# Nanobody changes against octopus CRADD

The target is the death domain-containing protein CRADD from octopus.

Target sequence: MANKQQLRNSIKIKRCREDLVQGLDDVTIKNMVDHFLSQSFITSEEKNVIQAKETEQEKARKLLDVIHRKVESQDKQNKSKLFNGFVKCLREHNPSLATTVENADDSVPNDESVPNDELDIDNILERVKNIDLNEKMLNRILMRMGSGWESVASELGIESIKIDNVRQDNPYCTHNQKFEAFNSWRKKQAHGRGALKKLIKAIYYCSVNCNVNMNKILECIEDP

Starting nanobody, numbered sequentially along the chain: QVQLVESGGGLVQAGGSLRLSCAASGSIANAVRVGWYRQAPGKQRELVAAIRLTDRIEYADSVKGRFTLSRDNAKNTVYLQMNSLKPEDTAVYYCNVRTESEYWGQGTQVTVSS

Predicted starting complex, target first:
């Protein structure tokens, strides 16, 4: 069961394979291998096989094959650490190649939903940080929010007494409960202070309890 | 402010192929939506293909399997490969990029003859 976030990183490396084979030198490879060994991403036997190759290009090919296998087999926690370590080591010795890998097309080719826990939430939050949360966008996001919206409200710092008041004020319309609470919160946010970023972050962190499809939430931002 | 310039349109016979390009004057790596829309005479503008905020590519049902969206972030360029073209694909094709603002190209005409 492949993590879609790790699939995106694997896609970047795969698309850059020829650039990587041509651009990785012995010093960079040695530093990467030593780092991966120290983090237990590879074994001493794997290090020895990589280092035993005759040319830089063959060492690079073997290293990339080992990385690919490890990305496919690592648990979720370690998958990002392996990719980030790869790019860090690459950047220390070849900043332009590191940039090429980071900018590589990582578009997922199929029209499938990405599971909530496979989203690159930090990247998403960076892309939305300057988008203003207006009333129309808020309304659409709240329509996609299911049970457990109170947990999201609490994560944003909306007081429990406010939550109780909106429930009392709107006893037959959950959407009006949500709208009153979240729109009141939205109006208190300083202009340009990332209200949308805060809201998306709160929904994501509560997503197990919120019964929400993050893909549908994010579509509300894309199509205002 | 991002400027978008489309190229690659033209006249092609049914069954043929075209590749559209859209060059952006600024970075598109952080866009929340990047893609192509089209508008045939007398019809509403419709989605053709877009890269979503989740980085998933969405295709209109009418073009799935025939069209391929891609991008090159280093060149700030978006591509639409259109294969097995049909007369129904005749339209003006618009490049679209959404960041905090919405940007559209001027459009490029694609005409598919019988």
């Amino acid at each position: 069961m492949a993590n879609k976030q790790q699939l995106r990183n694997s896609i970047k490396i795969k698309r850059c394979r020829e650039d990587l084979v041509q651009g990785l030198d012995d010093v960079t490879i040695k530093n990467m291998v030593d780092h991966f060994l120290s983090q237990s991403f590879i074994t001493s036997e794997e290090k020895n096989v990589i280092q035993a190759k005759e040319t830089e290009q063959e060492k690079a090919r073997k290293l990339l094959d080992v990385i690919h296998r490890k990305v496919e087999s690592q648990d979720k926690q370690n998958k990002s650490k392996l990719f980030n370590g790869f790019v860090k080591c690459l950047r220390e010795h070849n900043p332009s190649l590191a940039t090429t890998v980071e900018n590589a097309d990582d578009s997922v080719p199929n029209d499938e939903s990405v599971p909530n826990d496979e989203l690159d939430i930090d990247n998403i939050l960076e892309r939305v940080k300057n988008i203003d949360l207006n009333e129309k966008m808020l309304n659409r996001i709240l329509m996609r929010m299911g049970s457990g919206w109170e947990s999201v409200a609490s994560e944003l710092g909306i007081e429990s007494i406010k939550i109780d008041n909106v429930r009392q004020d709107n006893p037959y319309c959950t959407h009006n409960q949500k709208f009153e609470a979240f729109n009141s919160w939205r109006k208190k946010q300083a202009h340009g202070r990332g209200a949308l970023k805060k809201l998306i972050k709160a929904i994501y962190y509560c997503s197990v309890n919120c019964n929400v499809n993050m893909n549908k939430i994010l579509e509300c931002i894309e199509d205002p | 402010q991002v400027q978008l310039v489309e190229s690659g349109g033209g006249l092609v016979q049914a069954g043929g192929s075209l590749r559209l390009s859209c060059a952006a004057s600024g970075s598109i790596a952080n866009a929340v939506r990047v893609g192509w829309y089209r508008q045939a005479p007398g019809k509403q503008r419709e989605l053709v293909a877009a890269i979503r905020l989740t980085d998933r590519i969405e295709y209109a049902d009418s073009v799935k399997g025939r069209f391929t969206l891609s991008r090159d972030n280093a060149k700030n360029t978006v591509y639409l490969q259109m294969n097995s073209l049909k007369p129904e694909d005749t339209a003006v094709y618009y490049c679209n990029v959404r960041t905090e603002s919405e940007y559209w190209g001027q459009g490029t005409q694609v005409t598919v003859s019988s």

All structures and binding outcomes here are a model's predictions, not measurements.

## Step 1: R56S and E100D

The binder's Arg56, in CDR2, lies against target Asp111 and Glu112 and forms a salt bridge with Glu219. Its Glu100, in CDR3, grazes target Asn130 and Ile131. What happens when they become serine and aspartate?

The pair comes out ahead in the prediction and becomes the incumbent, the design on which further changes are made. Ser56 only brushes target Val114, while Asp100 keeps the same faint contacts. Losing a salt bridge does not explain a gain, and neither change can be credited alone.

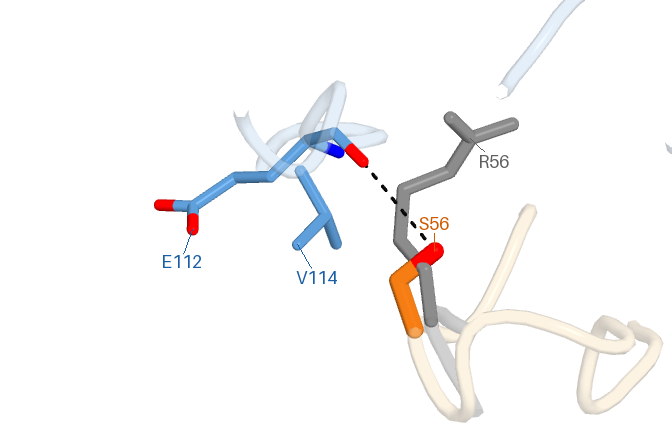
R56S near target Glu112 and Val114, with the old binder laid onto the new pose, the old side chain gray, the new one orange and target residues blue. Only one of the repeated predictions is pictured each time, with dashes for its possible hydrogen bonds; the discussion ignores those that don't recur across predictions.

## Step 2: Y59R

Tyr59, in the binder's CDR2, has no lasting contact with the target. Does a positively charged arginine make a difference?

The change is predicted to be tolerated, without benefit, so the incumbent stays. Arg59 just reaches target Asn110, probably too lightly to matter.

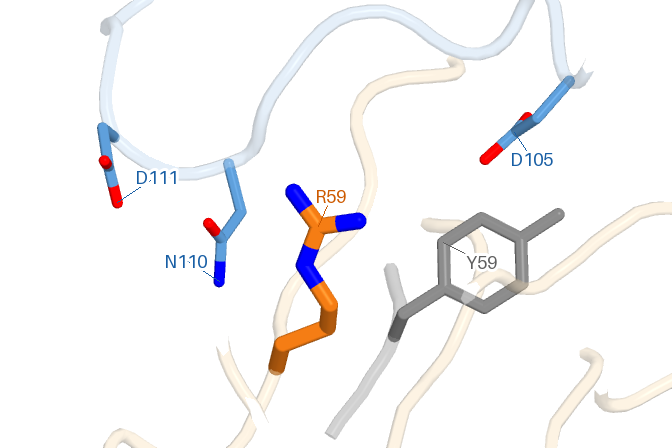
Y59R with target Asp105, Asn110 and Asp111.

## Step 3: T54L

The binder's Thr54, in CDR2, rests on target Val114 and Leu119. How does a larger, more hydrophobic leucine fare beside these nonpolar residues?

It is predicted to bind much more weakly, and threonine is kept. Leu54 touches target Leu119, Ile124, Asn215 and Leu218, while the binder's Leu53 loses target Val128. Since Leu53 already uses target Ile124 and Leu218, the new leucine may be crowding its neighbor.

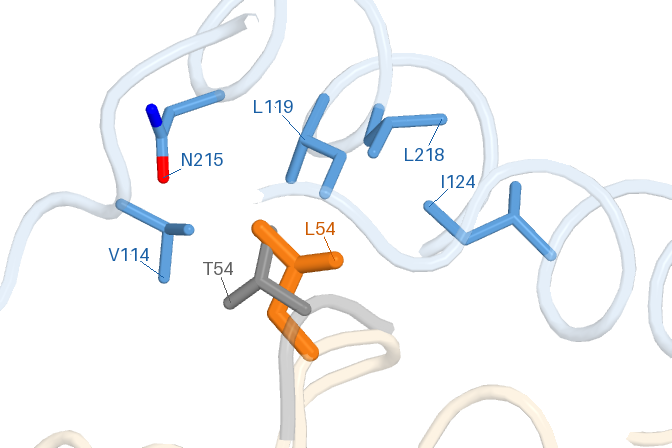
T54L among target Val114, Leu119, Ile124, Asn215 and Leu218.

## Step 4: D55Q

Asp55, in the binder's CDR2, forms a salt bridge with target Arg127. What follows from replacing it with neutral glutamine?

The prediction is essentially unchanged, and the incumbent keeps Asp55. Gln55 hydrogen-bonds to target Arg127, lies against it and Arg8, and makes a backbone-to-backbone hydrogen bond with target Val108. Elsewhere in the binder, Ala29 gains a backbone hydrogen bond to Arg127, Leu53 loses its own, and Asn30 stops touching that arginine. These gains and losses appear to cancel.

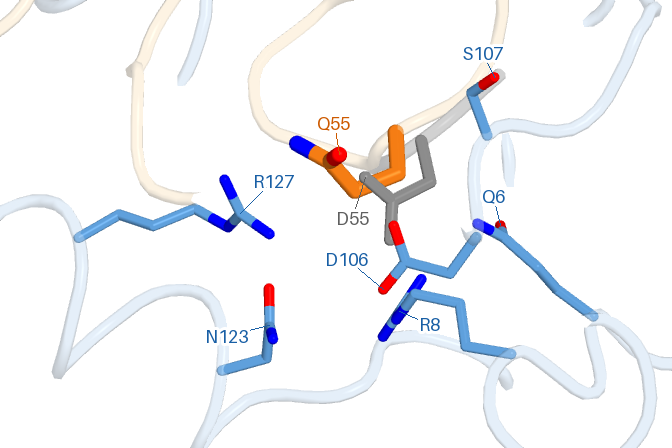
D55Q near target Arg8 and Arg127, with the old binder laid onto the new pose.

## Step 5: L53K

The binder's Leu53, in CDR2, nestles among target Ile124, Arg127, Val128, Leu218, Ile221 and Glu222, and its backbone hydrogen-bonds to Arg127 and Glu222. What does lysine do here?

Lysine is predicted to be severely damaging and is discarded. The model cannot place the variant reliably, so there are no new contacts to read. A likely cause is the cost of burying a charge in a largely hydrophobic pocket.

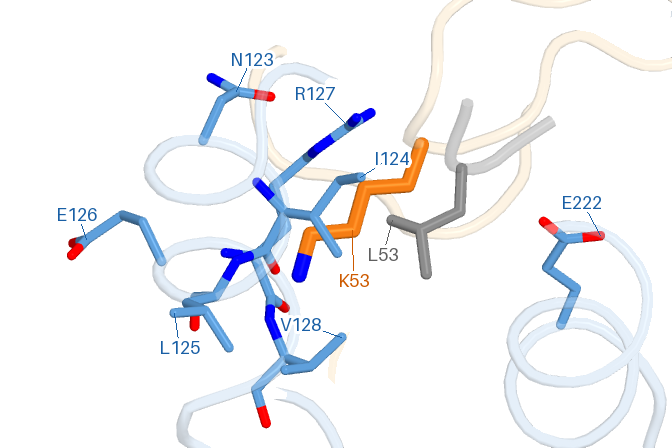
L53K laid onto the earlier design's pose, near target Ile124, Arg127, Val128 and Glu222.

## Step 6: L53I and T54D

The binder's Leu53 fills that pocket, and its Thr54 meets target Val114 and Leu119. How do isoleucine and aspartate compare?

Together they underperform in silico, and neither is kept. The pose shifts: Ile53 retains the backbone hydrogen bonds but loses target Val128 and Ile221, and Asp54 touches only target Leu119. The binder's Arg52 gains a hydrogen bond to target Asn215. Isoleucine's branching may fit the pocket less well, or aspartate may suit its nonpolar neighbor poorly; this step cannot separate the two.

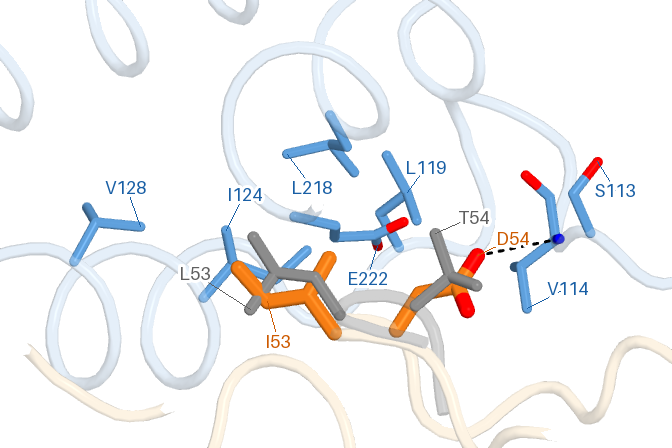
L53I and T54D with target Val114, Leu119, Ile124, Val128 and Leu218.

## Step 7: N30L

Asn30, in the binder's CDR1, leans on target Arg127. What is the effect of leucine, similar in size but nonpolar?

The variant is predicted to bind more tightly and becomes the incumbent. Leu30 lies against target Glu126 as well as Arg127. Long charged side chains have hydrocarbon stems, and leucine plausibly gains by covering them.

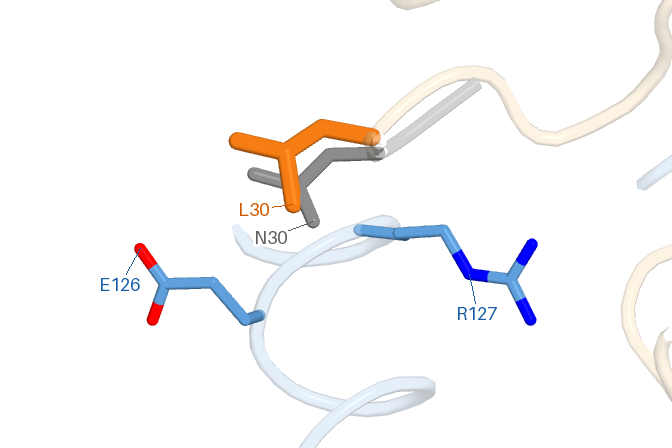
N30L beside target Glu126 and Arg127, with the old binder laid onto the new pose.

## Step 8: R52T

The binder's Arg52, in CDR2, forms salt bridges with target Glu219 and Glu222 and hydrogen-bonds to the backbone of Asn215. How does threonine compare?

It comes out behind in the prediction, so arginine stays. Thr52 makes only glancing contact with target Arg127 and Glu222. It seems to lack both the reach and the charge to engage this acidic patch.

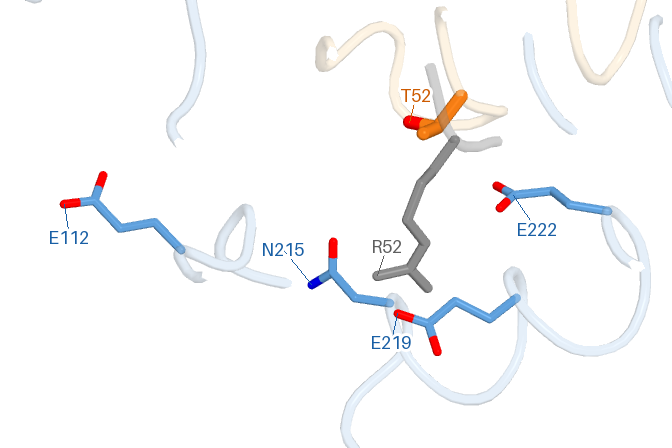
R52T with target Asn215, Glu219 and Glu222.

## Step 9: L30E and E102L

The binder's Leu30 covers target Glu126 and Arg127, while its Glu102, in CDR3, has no stable target partner. What if the two exchange residue types?

The exchange is predicted to be damaging and is dropped. Glu30 keeps target Arg127 but loses Glu126, and Leu102 reaches target Pro224. The binder's Arg33 trades its hydrogen bond to the backbone of target Glu222 for packing and a salt bridge with that residue. Binder Leu53 and Arg98 lose target Ile221 and Pro224, respectively. Repulsion between Glu30 and target Glu126 is plausible, though either change could be responsible.

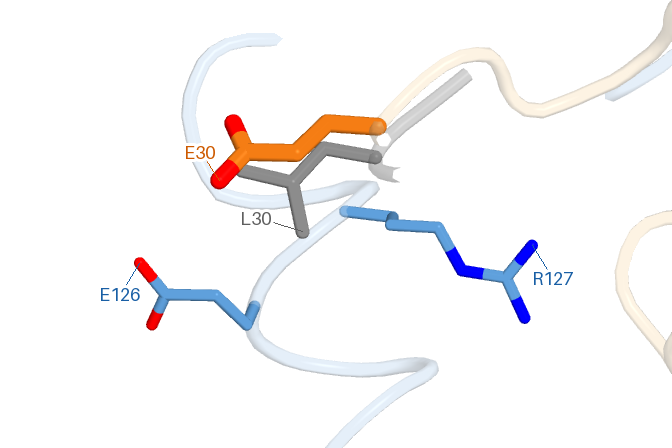
L30E beside target Glu126 and Arg127.

## Step 10: R33H and L53N

Arg33, in the binder's CDR1, hydrogen-bonds to the backbone of target Glu222 and forms a salt bridge with Asp223. The binder's Leu53 occupies the hydrophobic pocket. What comes of histidine and asparagine in their places?

The variant falls far behind in the prediction, with no dependable pose, and the incumbent stands. Polar asparagine probably suits the pocket poorly, and the shorter, mostly neutral histidine is unlikely to preserve the salt bridge. Their separate costs are unknown.

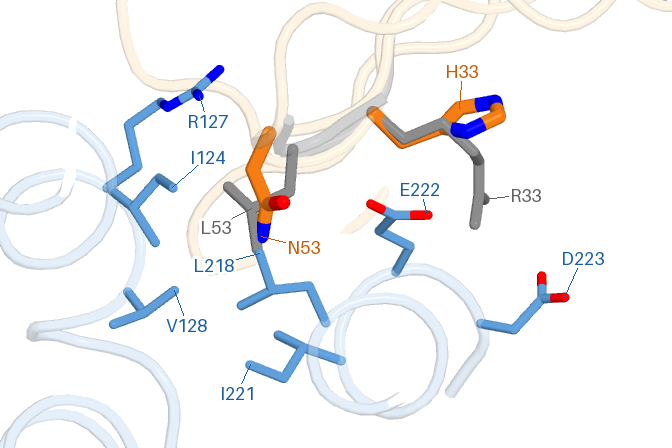
R33H and L53N laid onto the earlier design's pose, near target Val128, Leu218, Glu222 and Asp223.

## Step 11: Y59N

In the current incumbent, Tyr59 rests against target Asn110. Does a smaller amide side chain alter the result?

The two designs come out about level in silico, and tyrosine remains. Asn59 hydrogen-bonds to target Asn110. With tyrosine, arginine and asparagine performing alike, this position appears to contribute little.

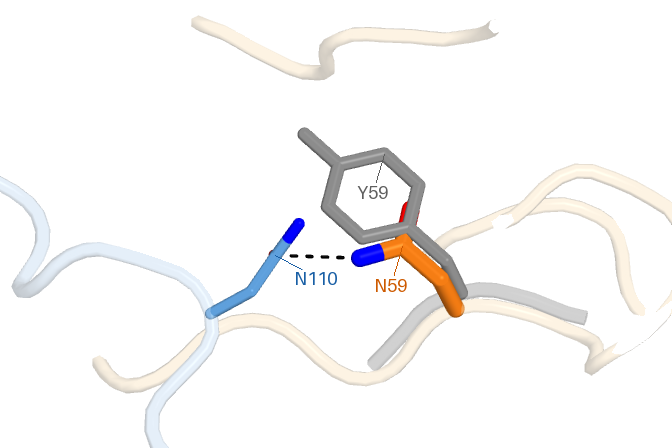
Y59N beside target Asn110.

## Step 12: L53W

The binder's Leu53 contacts nonpolar target residues Ile124, Val128, Leu218 and Ile221. How does tryptophan, with its broad aromatic surface, fare among them?

Predicted binding is far weaker, and leucine is retained. No trustworthy pose emerges. The ring is probably too bulky, which together with the earlier variants suggests that the pocket selects for shape as well as hydrophobicity.

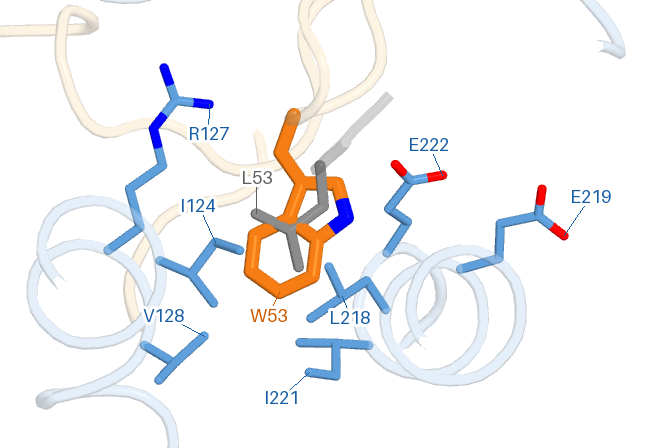
L53W with target Ile124, Val128, Leu218 and Ile221.

## Step 13: D55A and R98I

The binder's Asp55 pairs with target Arg127, and its Arg98, in CDR3, lies against target Pro224. What happens when alanine and isoleucine replace these charges?

The variant underperforms in silico and is set aside. Ala55 merely skims target Ser107 and Val108, Ile98 still meets Pro224, and the binder's Arg33 loses its hydrogen bond to the backbone of target Glu222. Unlike the tolerated glutamine, alanine offers Arg127 no polar partner. That may explain the loss, but R98I could also contribute.

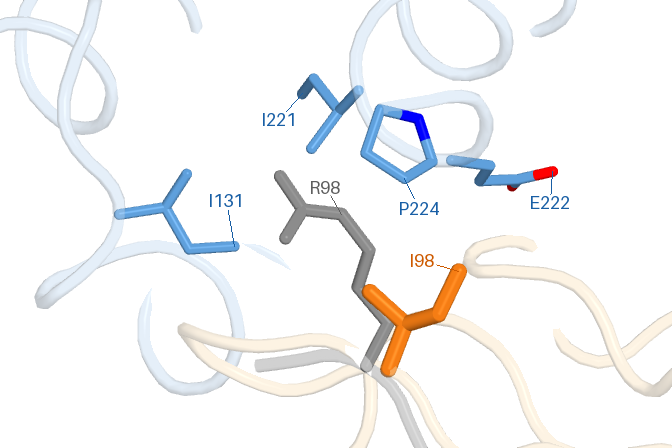
R98I with target Ile131, Ile221, Glu222 and Pro224.

## Step 14: E58K

Glu58, in the binder's CDR2, makes no persistent target contact. What does reversing its charge do?

Lysine is predicted to be advantageous and joins the incumbent. Lys58 only grazes target Asp111, so direct contact explains little. A positive charge may simply suit the acidic loop carrying target Asp111 and Glu112 better than a negative one.

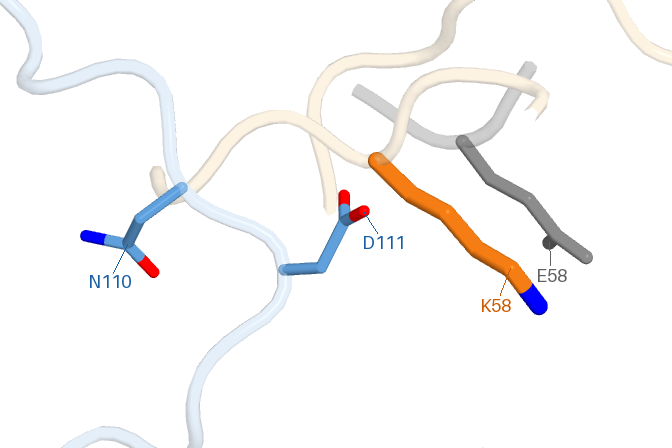
E58K near target Asn110 and Asp111.

## Step 15: S56I

The binder's Ser56 lightly brushes target Glu112 and Val114. How does a bulkier, nonpolar isoleucine perform?

It is predicted to bind more weakly, so serine stays. Ile56 makes fuller contact with both residues. The binder's Arg52 switches a salt bridge from target Glu219 to Asp223, and its framework Arg71 is no longer near the like-charged target Arg127. Bulk here may disturb how CDR2 sits, which would also fit the result of step 1.

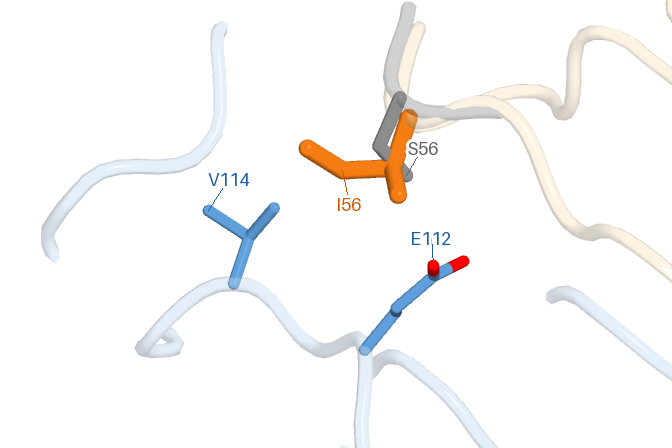
S56I near target Glu112 and Val114, with the old binder laid onto the new pose.

## Step 16: V32Q

Val32, in the binder's CDR1, sits against target Arg127 and Ile131. What results from a longer, polar glutamine?

It underperforms in silico by a wide margin and is not adopted. Gln32 still touches target Ile131 and hydrogen-bonds to the backbone of Arg127, but the binder's Arg98 loses its hydrogen bond to the backbone of target Ile221. The new bond probably cannot repay the cost of fitting an amide into a tight, nonpolar spot.

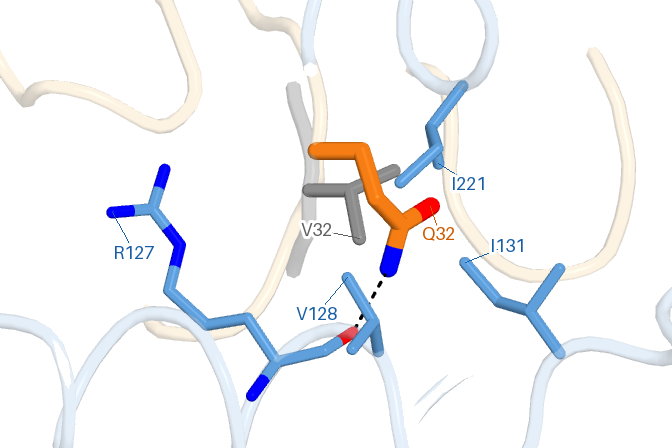
V32Q among target Arg127, Val128, Ile131 and Ile221.

## The resulting design

The best design carries N30L, R56S, E58K and E100D, and comes out far ahead of the start in the prediction, with a confidently modelled interface.

Final sequence: QVQLVESGGGLVQAGGSLRLSCAASGSIALAVRVGWYRQAPGKQRELVAAIRLTDSIKYADSVKGRFTLSRDNAKNTVYLQMNSLKPEDTAVYYCNVRTDSEYWGQGTQVTVSS

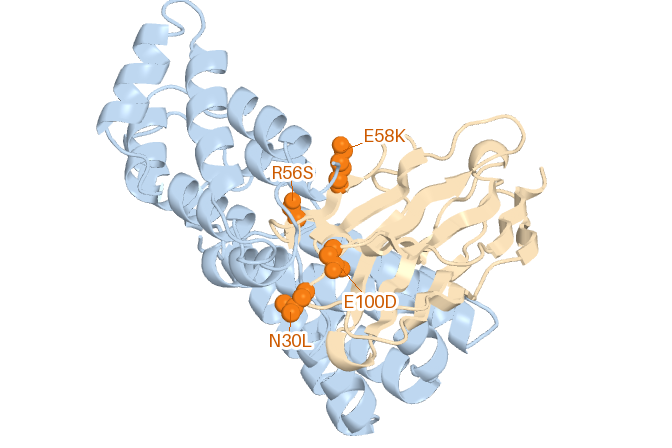
The whole final complex, with the target pale blue, the binder pale orange and the side chains that differ from the start as orange spheres.

## What this target wants from a binder

The predictions favor a binder whose CDR1 and CDR2 grip the target helices bearing Arg127 and Glu222. Compact nonpolar side chains carry the core: binder Leu53 in the pocket by target Val128, Leu218 and Ile221, Val32 against target Ile131, and Leu30 across target Glu126 and Arg127.

Around this core, they favor complementary charge, most clearly binder Arg52 facing target Glu219 and Glu222. Binder position 55 accepts aspartate or glutamine as a partner for target Arg127. The binder's Arg33 and Arg98 hold the end of the target chain, though each was changed only alongside another residue. Near the target's acidic loop, small side chains at binder positions 54 and 56 and lysine at 58 are preferred, while 59 is permissive.

The predictions argue against charge or a large ring at binder position 53, glutamine at 32, hydrophobic bulk at 54 or 56, and a short neutral residue at 52. Added contacts alone are a poor guide, since they can come at the expense of those a neighbor already makes.